# Substitutions in a minibinder against a Chryseobacterium ADP-ribosyltransferase domain

A phenylalanine flanked by acidic residues marks one helix of the target, an ADP-ribosyltransferase domain-containing protein from Chryseobacterium. Nearby lie several strand residues and a loop rich in proline and serine. This note follows substitutions in a 64-residue minibinder. All structures are predicted, and every binding outcome is computed from them rather than measured.

Target sequence: MEEEAAVRLYTSGYYSGLNRAIRGEITMTEEYKVYKELLNNALKKLPKTSSSTFYRLEKMSPEMVSKEYAIGKTIEKKGFTSSTYDYMSAEEMMFDDAGFNILIKITGKNGKNIEATSKIPAEKEILFKSNTKFIVEEMKPMPSPISPSENIMFIKLIEK

Starting binder sequence: MSKKEIFSALRKLIKKYNIDPDDVEDIDDTSDPEFKKEAKEVLKGLSKEQAKGMLQLAMIMLPD

The predicted pose of the binder on its target:
């Protein structure tokens, strides 16, 4: 019950404050510490997904992209990493979201399906626990399918 | 055709002709004449840049 509520709260918009606190961008309050622990414990109890490929959209300045990602680099996502197993859901988000500039394809082992308790089950969300490590396998610019005069960055990550 | 329908059609063609995502970044550069013919028909209403983006997206989004 508390664990279902933790997932539902995360998907209701609480994720931004939580993840910012985890990254040190805002104060890591006692409430956020407890919530991080509760959410990680909730994810641990969920079964592994049958999918191994997941999709994620990000928006970062070009300066931040080059600081965060480089081919062969091991990166740590300190916060929780949201994704979807369904390429059609990812496609809809790309066409509905004018702000993304990074398309990420994740090969993952330990992401957990949170659809059943999510406030937005249509996203078919897979959530990775805090402090998940990834290796950057591929990184290349590609033309944006939405803004054809612009590029987005395609990045392929493998969960370590 | 809507963008979703174009994407779906391209995915089907990529699978039908067993196209290697690493070998095709531009429809004019594909060596498979039947794939090229069918893909150009699907993409004919798009600008050159839109067609390139849609083709690359269709290839990238397929599961490994």
């Amino acid at each position: 019950m508390e664990e279902e509520a933790a997932v539902r709260l995360y998907t209701s918009g609480y994720y931004s404050g939580l993840n910012r606190a985890i990254r040190g961008e805002i104060t890591m309050t006692e409430e956020y510490k407890v919530y991080k622990e509760l959410l990680n414990n909730a994810l641990k109890k969920l079964p592994k997904t049958s999918s191994s490929t997941f999709y994620r959209l990000e928006k970062m300045s070009p300066e931040m992209v080059s600081k965060e990602y480089a081919i062969g680099k091991t990166i740590e996502k300190k916060g929780f990493t949201s994704s979807t197993y369904d390429y059609m859901s990812a496609e809809e988000m790309m066409f509905d979201d004018a702000g993304f500039n990074i398309l990420i394809k994740i090969t993952g082992k330990n992401g957990k399906n949170i659809e059943a308790t999510s406030k937005i089950p249509a996203e078919k969300e897979i959530l990775f626990k805090s402090n998940t490590k990834f290796i950057v396998e591929e990184m290349k610019p590609m033309p944006s399918p939405i803004s054809p005069s612009e590029n987005i960055m395609f990045i392929k990550l493998i969960e370590k | 055709m809507s963008k979703k329908e174009i994407f779906s059609a391209l995915r089907k063609l990529i699978k039908k002709y067993n196209i290697d995502p690493d070998d095709v970044e531009d429809i004019d550069d594909t060596s498979d004449p039947e794939f090229k013919k069918e893909a150009k028909e699907v993409l004919k209403g798009l600008s050159k840049e839109q067609a390139k983006g849609m083709l690359q997206l269709a290839m990238i989004m397929l599961p490994d």

Each design is built on, and compared with, the best one so far, called the template. Substitutions are always in the binder.

## Binder helices 1 and 3

The first design combines F7→K in helix 1, L57→Y in helix 3 and L62→D in the tail. The starting binder has no reliable placement on the target, so the original residues have no assignable contacts. Judged against the template, the substitutions confer diminished predicted binding. The variant is also unplaced, leaving no contacts to explain the decline.

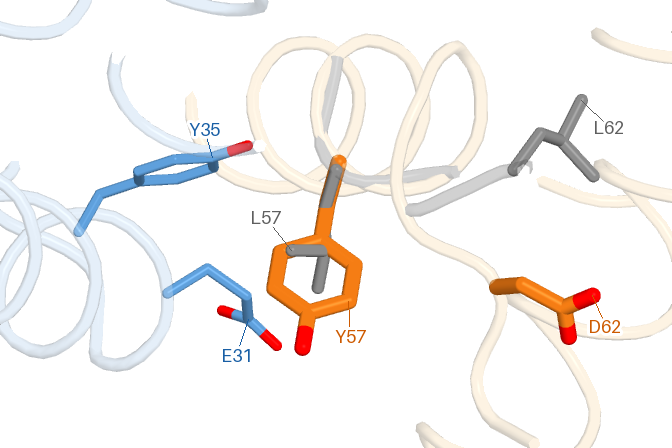
L57→Y and L62→D near target E31 and Y35, with the two binders superposed; in close-ups, old side chains are gray, new ones orange and target residues blue. Here and below, any dashes link polar atoms that lie close in one sampled model; only those that persist from model to model count as bonds in the text.

The next design carries K3→E, E49→D and Q56→G, again at positions without known partners. Predicted binding is diminished. No dependable binding mode emerges, and the cause is unresolved.

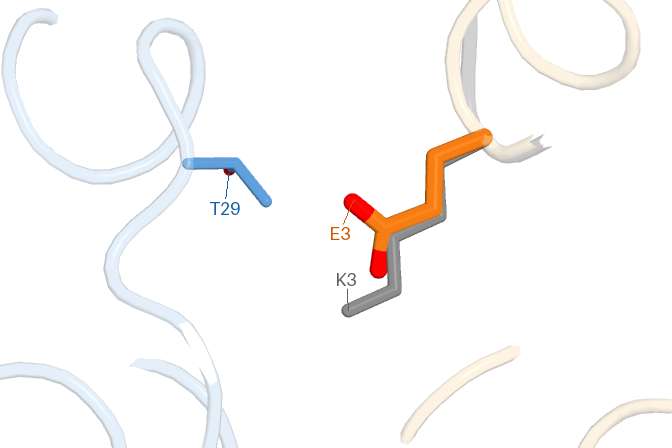
K3→E near target T29, with the two binders superposed.

E49→Q exchanges a carboxylate in helix 3, still without assigned contacts, for an amide. Predicted binding by this variant far surpasses that of the template, and it becomes the new template. The binder now adopts a defined position, with Q49 resting against target P143, P148 and S149 and hydrogen bonding to N151 and the backbone of E150. Glutamine probably suits this spot because it can donate hydrogen bonds as well as accept them, and brings no negative charge close to target E150.

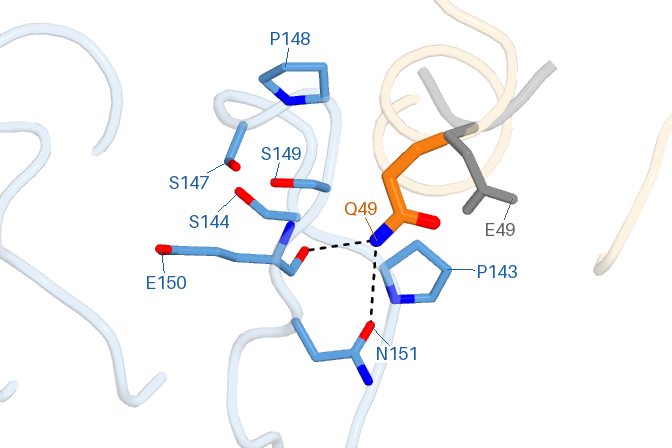
E49→Q beside target P143, P148, S149, E150 and N151.

## The binder's tail and the target's proline-rich loop

L62→I alters a tail residue that leans on target Y87 and hydrogen bonds through its backbone to target K105. Relative to the template, the substitution weakens predicted binding. I62 holds no persistent contact, and among several other shifts, binder R11 loses its salt bridge to target E91. Branching closer to the backbone may keep the tail from settling as it does with leucine.

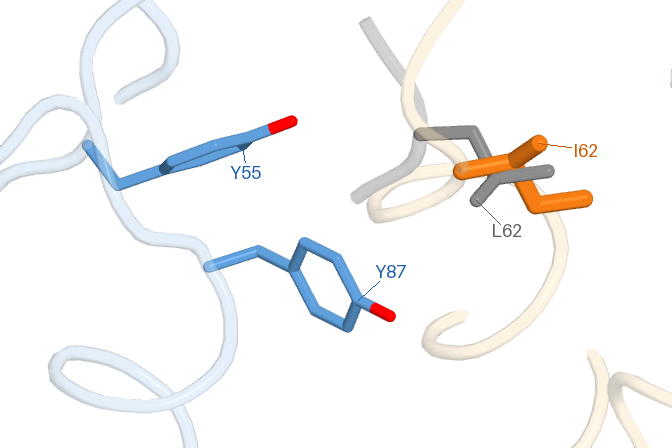
L62→I near target Y55 and Y87.

Q50→N, M54→F and Q56→H are made together in helix 3. In the template, Q50 lies along target P145 to P148 and bonds to the I146 backbone, M54 touches target F95 and P145, and Q56 meets target P143. Modelled binding is sharply reduced, and the binder can no longer be placed reliably. A shorter amide may fall short of the loop, or a rigid ring may crowd the space methionine fills, but the effects cannot be separated.

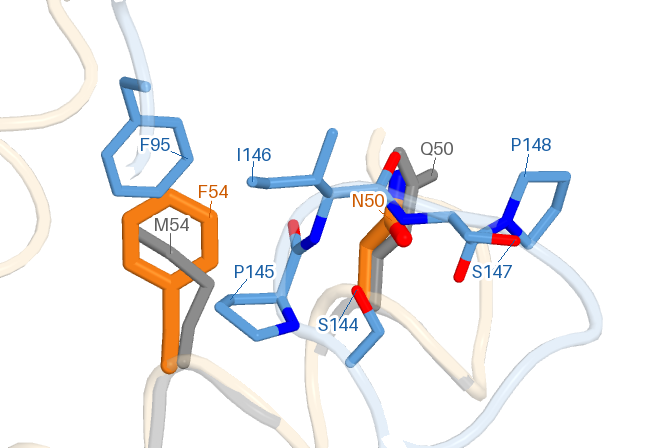
Q50→N and M54→F overlaid on the template's pose, beside target F95 and S144 to P148.

D64→N neutralizes the side chain of the terminal residue, which forms salt bridges with target K105 and K156. Predicted binding by the variant trails that of the template. N64 finds no lasting partner, and the bridge from binder R11 to target E91 also disappears. In this template, the charge plausibly helps tether the tail to the two lysines.

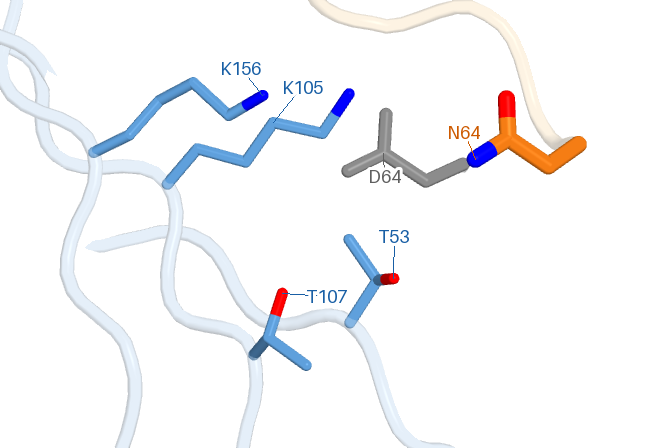
D64→N near target K105 and K156.

## The target's acidic helix and adjoining strands

K3→N and R11→K both fall in helix 1, where K3 touches target F95 and R11 rests on target Y87 while pairing with E91. Judged against the template, the pair confers improved predicted binding, and both are carried forward. N3 stays against F95, and K11 keeps the salt bridge without the Y87 contact. Binder K4 gains contact with F95 and a bridge to target D96, while binder S47 bonds to the target P148 backbone, although some helix 3 contacts with the target are lost. Helix 1 may sit better along the acidic helix, but neither substitution can be credited alone.

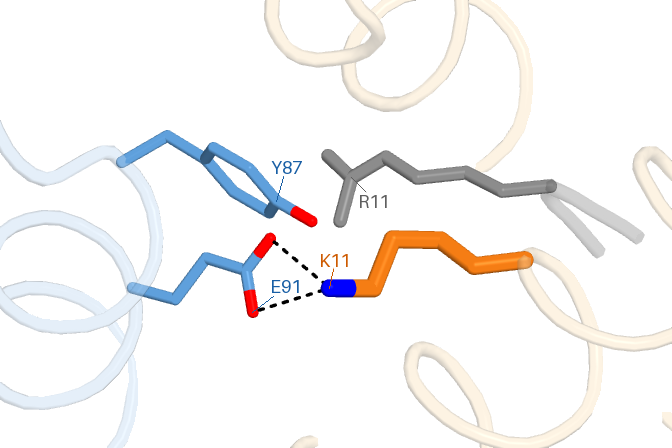
R11→K beside target Y87 and E91.

The next design combines F7→H, Q49→Y and K52→Y. F7 lies against target E91 and F95, Q49 bonds to N151 and the backbone of S149 and E150, and K52 touches P143. Predicted binding is diminished. H7 retains both neighbors and adds a hydrogen bond to E91, whereas Y52 only grazes the target. Y49 still bonds to N151 but not to the loop backbone, and binder S47 loses its hold on target P148. Poorer anchoring of the loop is one plausible cause.

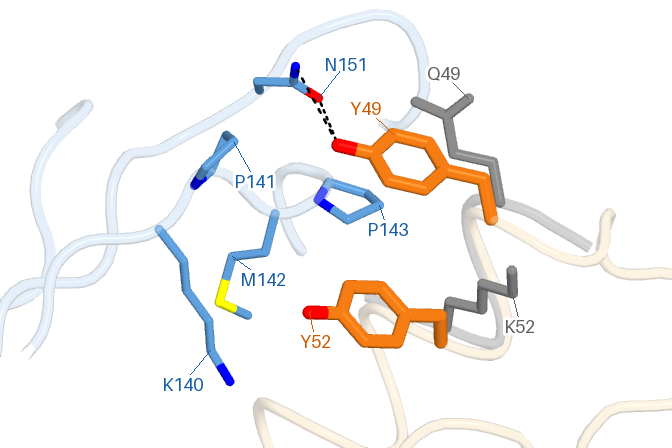
Q49→Y and K52→Y near target K140 to P143 and N151, with the two binders superposed.

K52→Y is next paired with I60→V. K52 contacts target P143, while I60 nestles among target L103, M142 and F154, its backbone bonded to K105. Computed binding by this variant falls far behind that of the template. Y52 rests on P143, and V60 keeps the contacts of isoleucine except that with L103. Binder S47 again leaves target P148. Valine, one carbon smaller, may underfill the hydrophobic patch, although the tyrosine could also contribute.

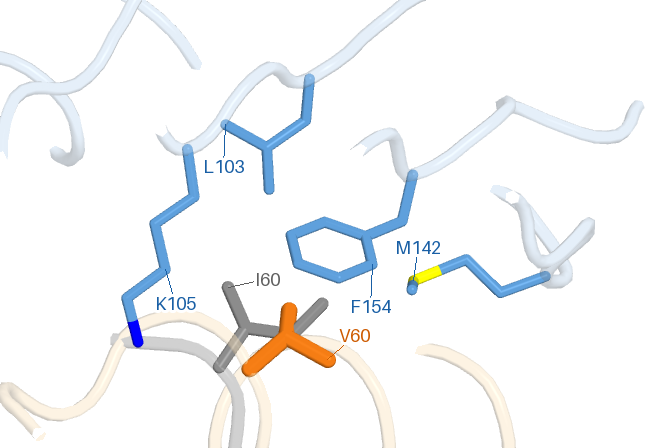
I60→V among target L103, K105, M142 and F154.

K4→R, M61→F and D64→N follow as a set. K4 bridges target E92 and D96 and touches F95, M61 contacts target Y55, Y87 and M94, and D64 has no steady partner in this template. Relative to the template, the set strengthens predicted binding, and all three are retained. R4 keeps the lysine's contacts and adds a hydrogen bond to the F95 backbone. F61 gives up M94 but spans Y55, Y87, A90, E91 and L103, and binder L62 rests on Y87.

The guanidinium's additional donors and the ring's broad surface are both credible sources of the gain, though neither is tested alone. N64 remains free. Neutralizing this position probably costs less now that the aspartate's salt bridges are already absent.

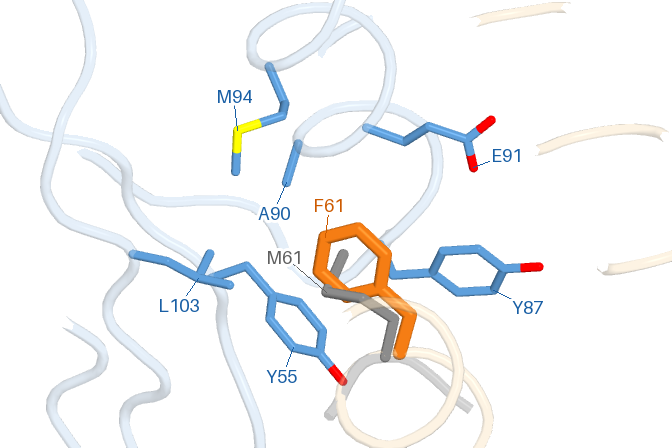
M61→F among target Y55, Y87, A90, E91, M94 and L103.

F7→Q and F61→H replace two phenylalanines, the first lying on target E91 and F95 and the second in the pocket lined by Y55, Y87 and L103. Predicted binding is greatly diminished, with no well-defined complex. Both replacements are smaller and more polar, and probably cover these surfaces less well.

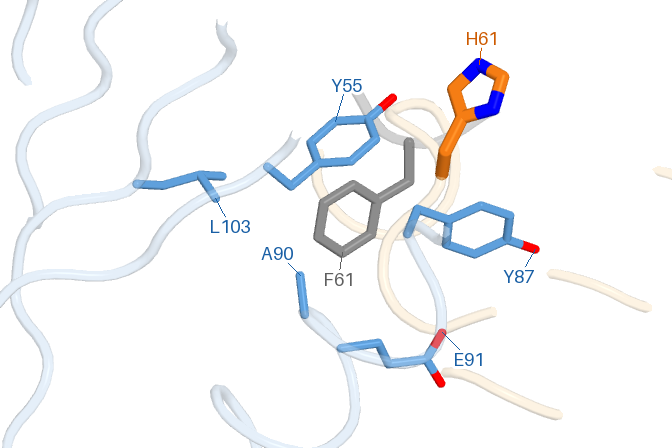
F61→H overlaid on the template's pose, among target Y55, Y87, A90, E91 and L103.

K11→Y changes the residue that forms a salt bridge with target E91. Predicted binding by the variant lies far below that of the template, and its position on the target becomes uncertain. Arginine and lysine can each make this bridge, which suggests that a flexible, positively charged side chain is needed. Tyrosine is neutral, and its ring may also fit poorly.

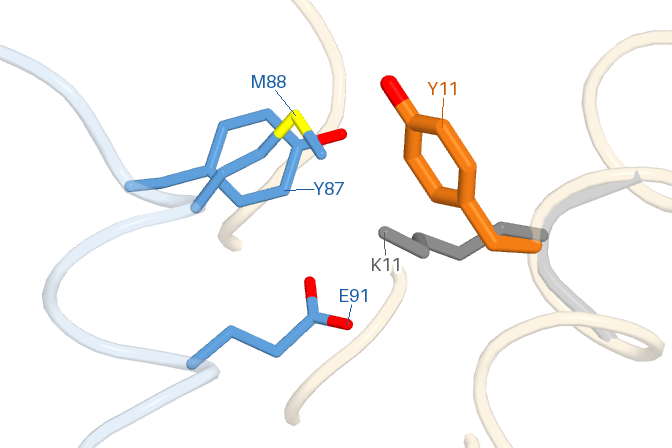
K11→Y overlaid on the template's pose, near target Y87, M88 and E91.

R4→Q and F7→D alter neighboring turns of helix 1. R4 pairs with target E92 and D96, F7 touches E91, and both contact F95. Judged against the template, the pair confers much weaker predicted binding, and no reliable pose remains. Removing a positive charge and adding a negative one likely disfavors approach to this acidic helix, and the phenyl ring is lost as well.

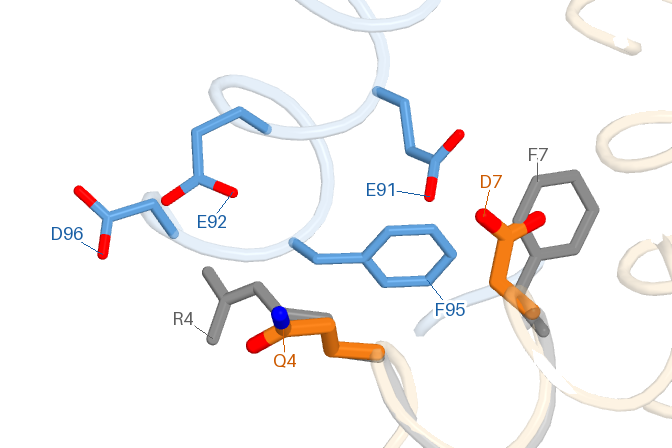
R4→Q and F7→D overlaid on the template's pose, facing target E91, E92, F95 and D96.

## The loop face and the target's aromatic residues

Q50→E is combined with I60→V. Q50 runs along target P145, I146 and S147 and bonds to the P145 backbone, while I60 contacts target L103, M142 and F154. Modelled binding drops steeply, leaving the binder without a dependable placement. Glutamate cannot donate a hydrogen bond to a backbone carbonyl, and valine offers less nonpolar surface. Either could be responsible.

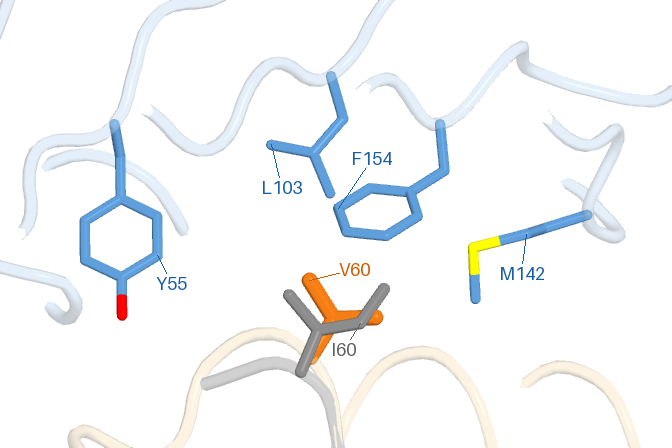
I60→V near target Y55, L103, M142 and F154.

N3→D, K52→M and M54→I make up the next design. N3 touches target F95 and bonds to the I146 backbone, K52 meets P143, and M54 contacts F95 and P145. The variant is predicted to bind far less well than the template, and its pose is unresolved. Aspartate adds negative charge near an acidic surface, and isoleucine lacks the reach of methionine, but individual contributions are unknown.

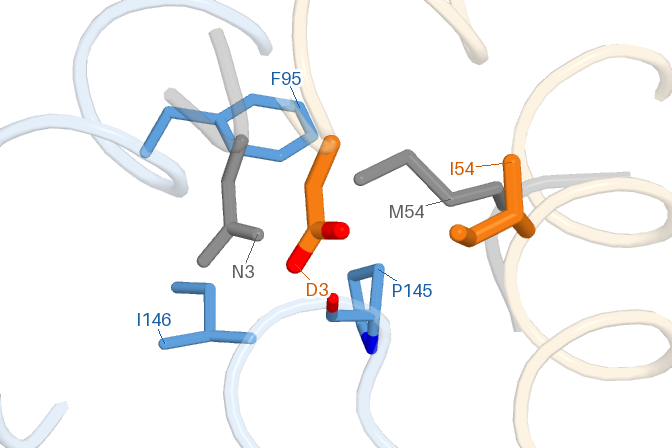
N3→D and M54→I near target F95, P145 and I146.

R4→N, Q50→N and G53→T affect both contacting helices. R4 bridges target E92 and D96, Q50 bonds to the P145 backbone, and G53 only brushes target M142 to P145. Compared with the template, the substitutions greatly reduce predicted binding, and the complex is no longer well defined. The asparagines may be too short, position 4 loses its charge, and threonine may crowd a close approach that glycine permits.

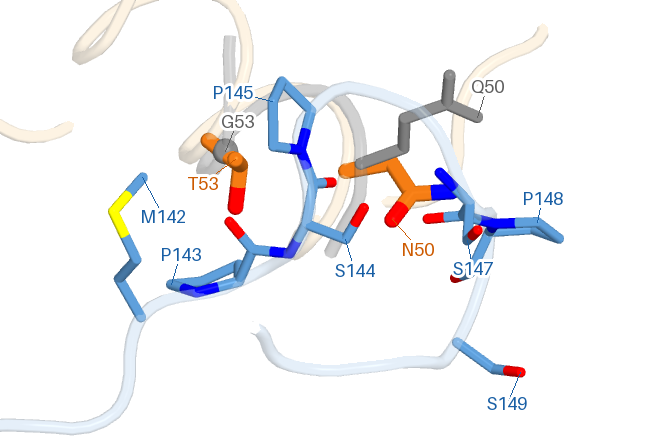
Q50→N and G53→T overlaid on the template's pose, beside target M142 to P145 and S147 to S149.

F61→Q alone replaces the ring held among target Y55, Y87, A90, E91 and L103. Predicted binding is severely diminished, and no trustworthy pose is found. Methionine and phenylalanine both occupy this pocket, whereas the histidine and glutamine variants lose their placement, which points to a preference for a large nonpolar side chain.

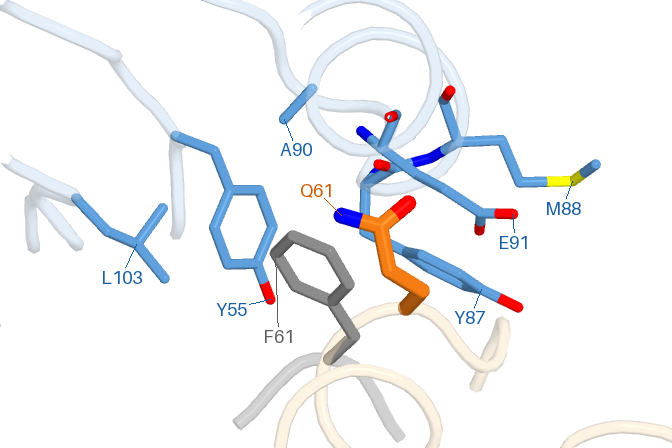
F61→Q overlaid on the template's pose, among target Y55, Y87, A90, E91 and L103.

F7→L puts an aliphatic side chain in place of the ring against target E91 and F95. Predicted binding by the variant trails that of the template by a wide margin. L7 touches the same two residues, and binder Q50 gains a bond to the target I146 backbone. However, binder N3 loses its bond to that backbone, and R4 loses both F95 and D96. The larger, flat ring may hold helix 1 where its neighbors can reach their partners, so hydrophobicity alone seems insufficient.

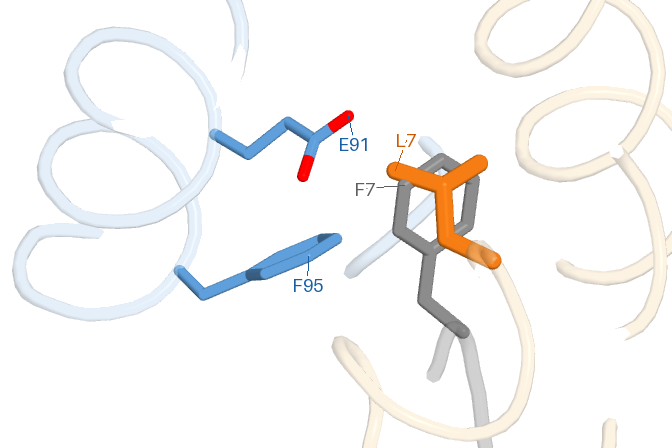
F7→L against target E91 and F95.

## The assembled interface

The best design overall carries K3→N, K4→R, R11→K, E49→Q, M61→F and D64→N. It is predicted to bind far better than the starting binder, through a confidently modelled interface.

Its sequence: MSNREIFSALKKLIKKYNIDPDDVEDIDDTSDPEFKKEAKEVLKGLSKQQAKGMLQLAMIFLPN

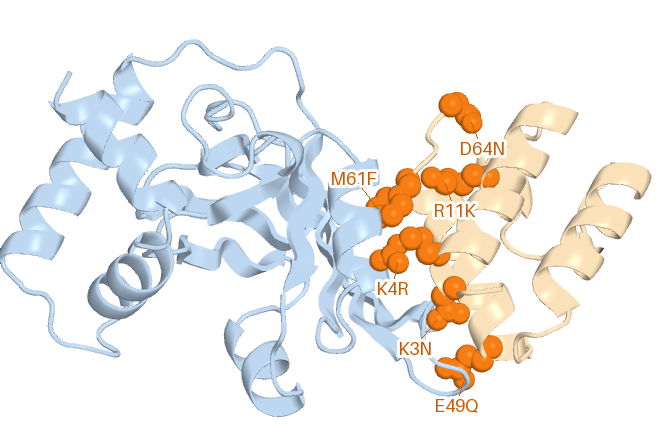
The whole complex, with the target pale blue, the binder pale orange and side chains that differ from the start as orange spheres.

Along the target's acidic helix, the predictions favor positive side chains at binder positions 4 and 11, facing E92, D96 and E91, with phenylalanine at 7. Target F95 is surrounded by binder N3, R4, F7, M54 and L57. At the proline-rich loop they favor glutamine at 49, a neutral residue able to bond to the backbone and to N151. Keeping Q50 and G53 also appears prudent, although they are varied only in combination.

Toward the tail, the predictions favor a large nonpolar residue at 61 in the pocket formed by target Y55, Y87 and L103, and leucine at 62 against Y87. Isoleucine at 60 probably serves better than valine on target L103, M142 and F154. They disfavor glutamate at 49, tyrosine at 11, leucine at 7, isoleucine at 62 and polar residues at 61, and, less certainly, added negative charge opposite the acidic helix.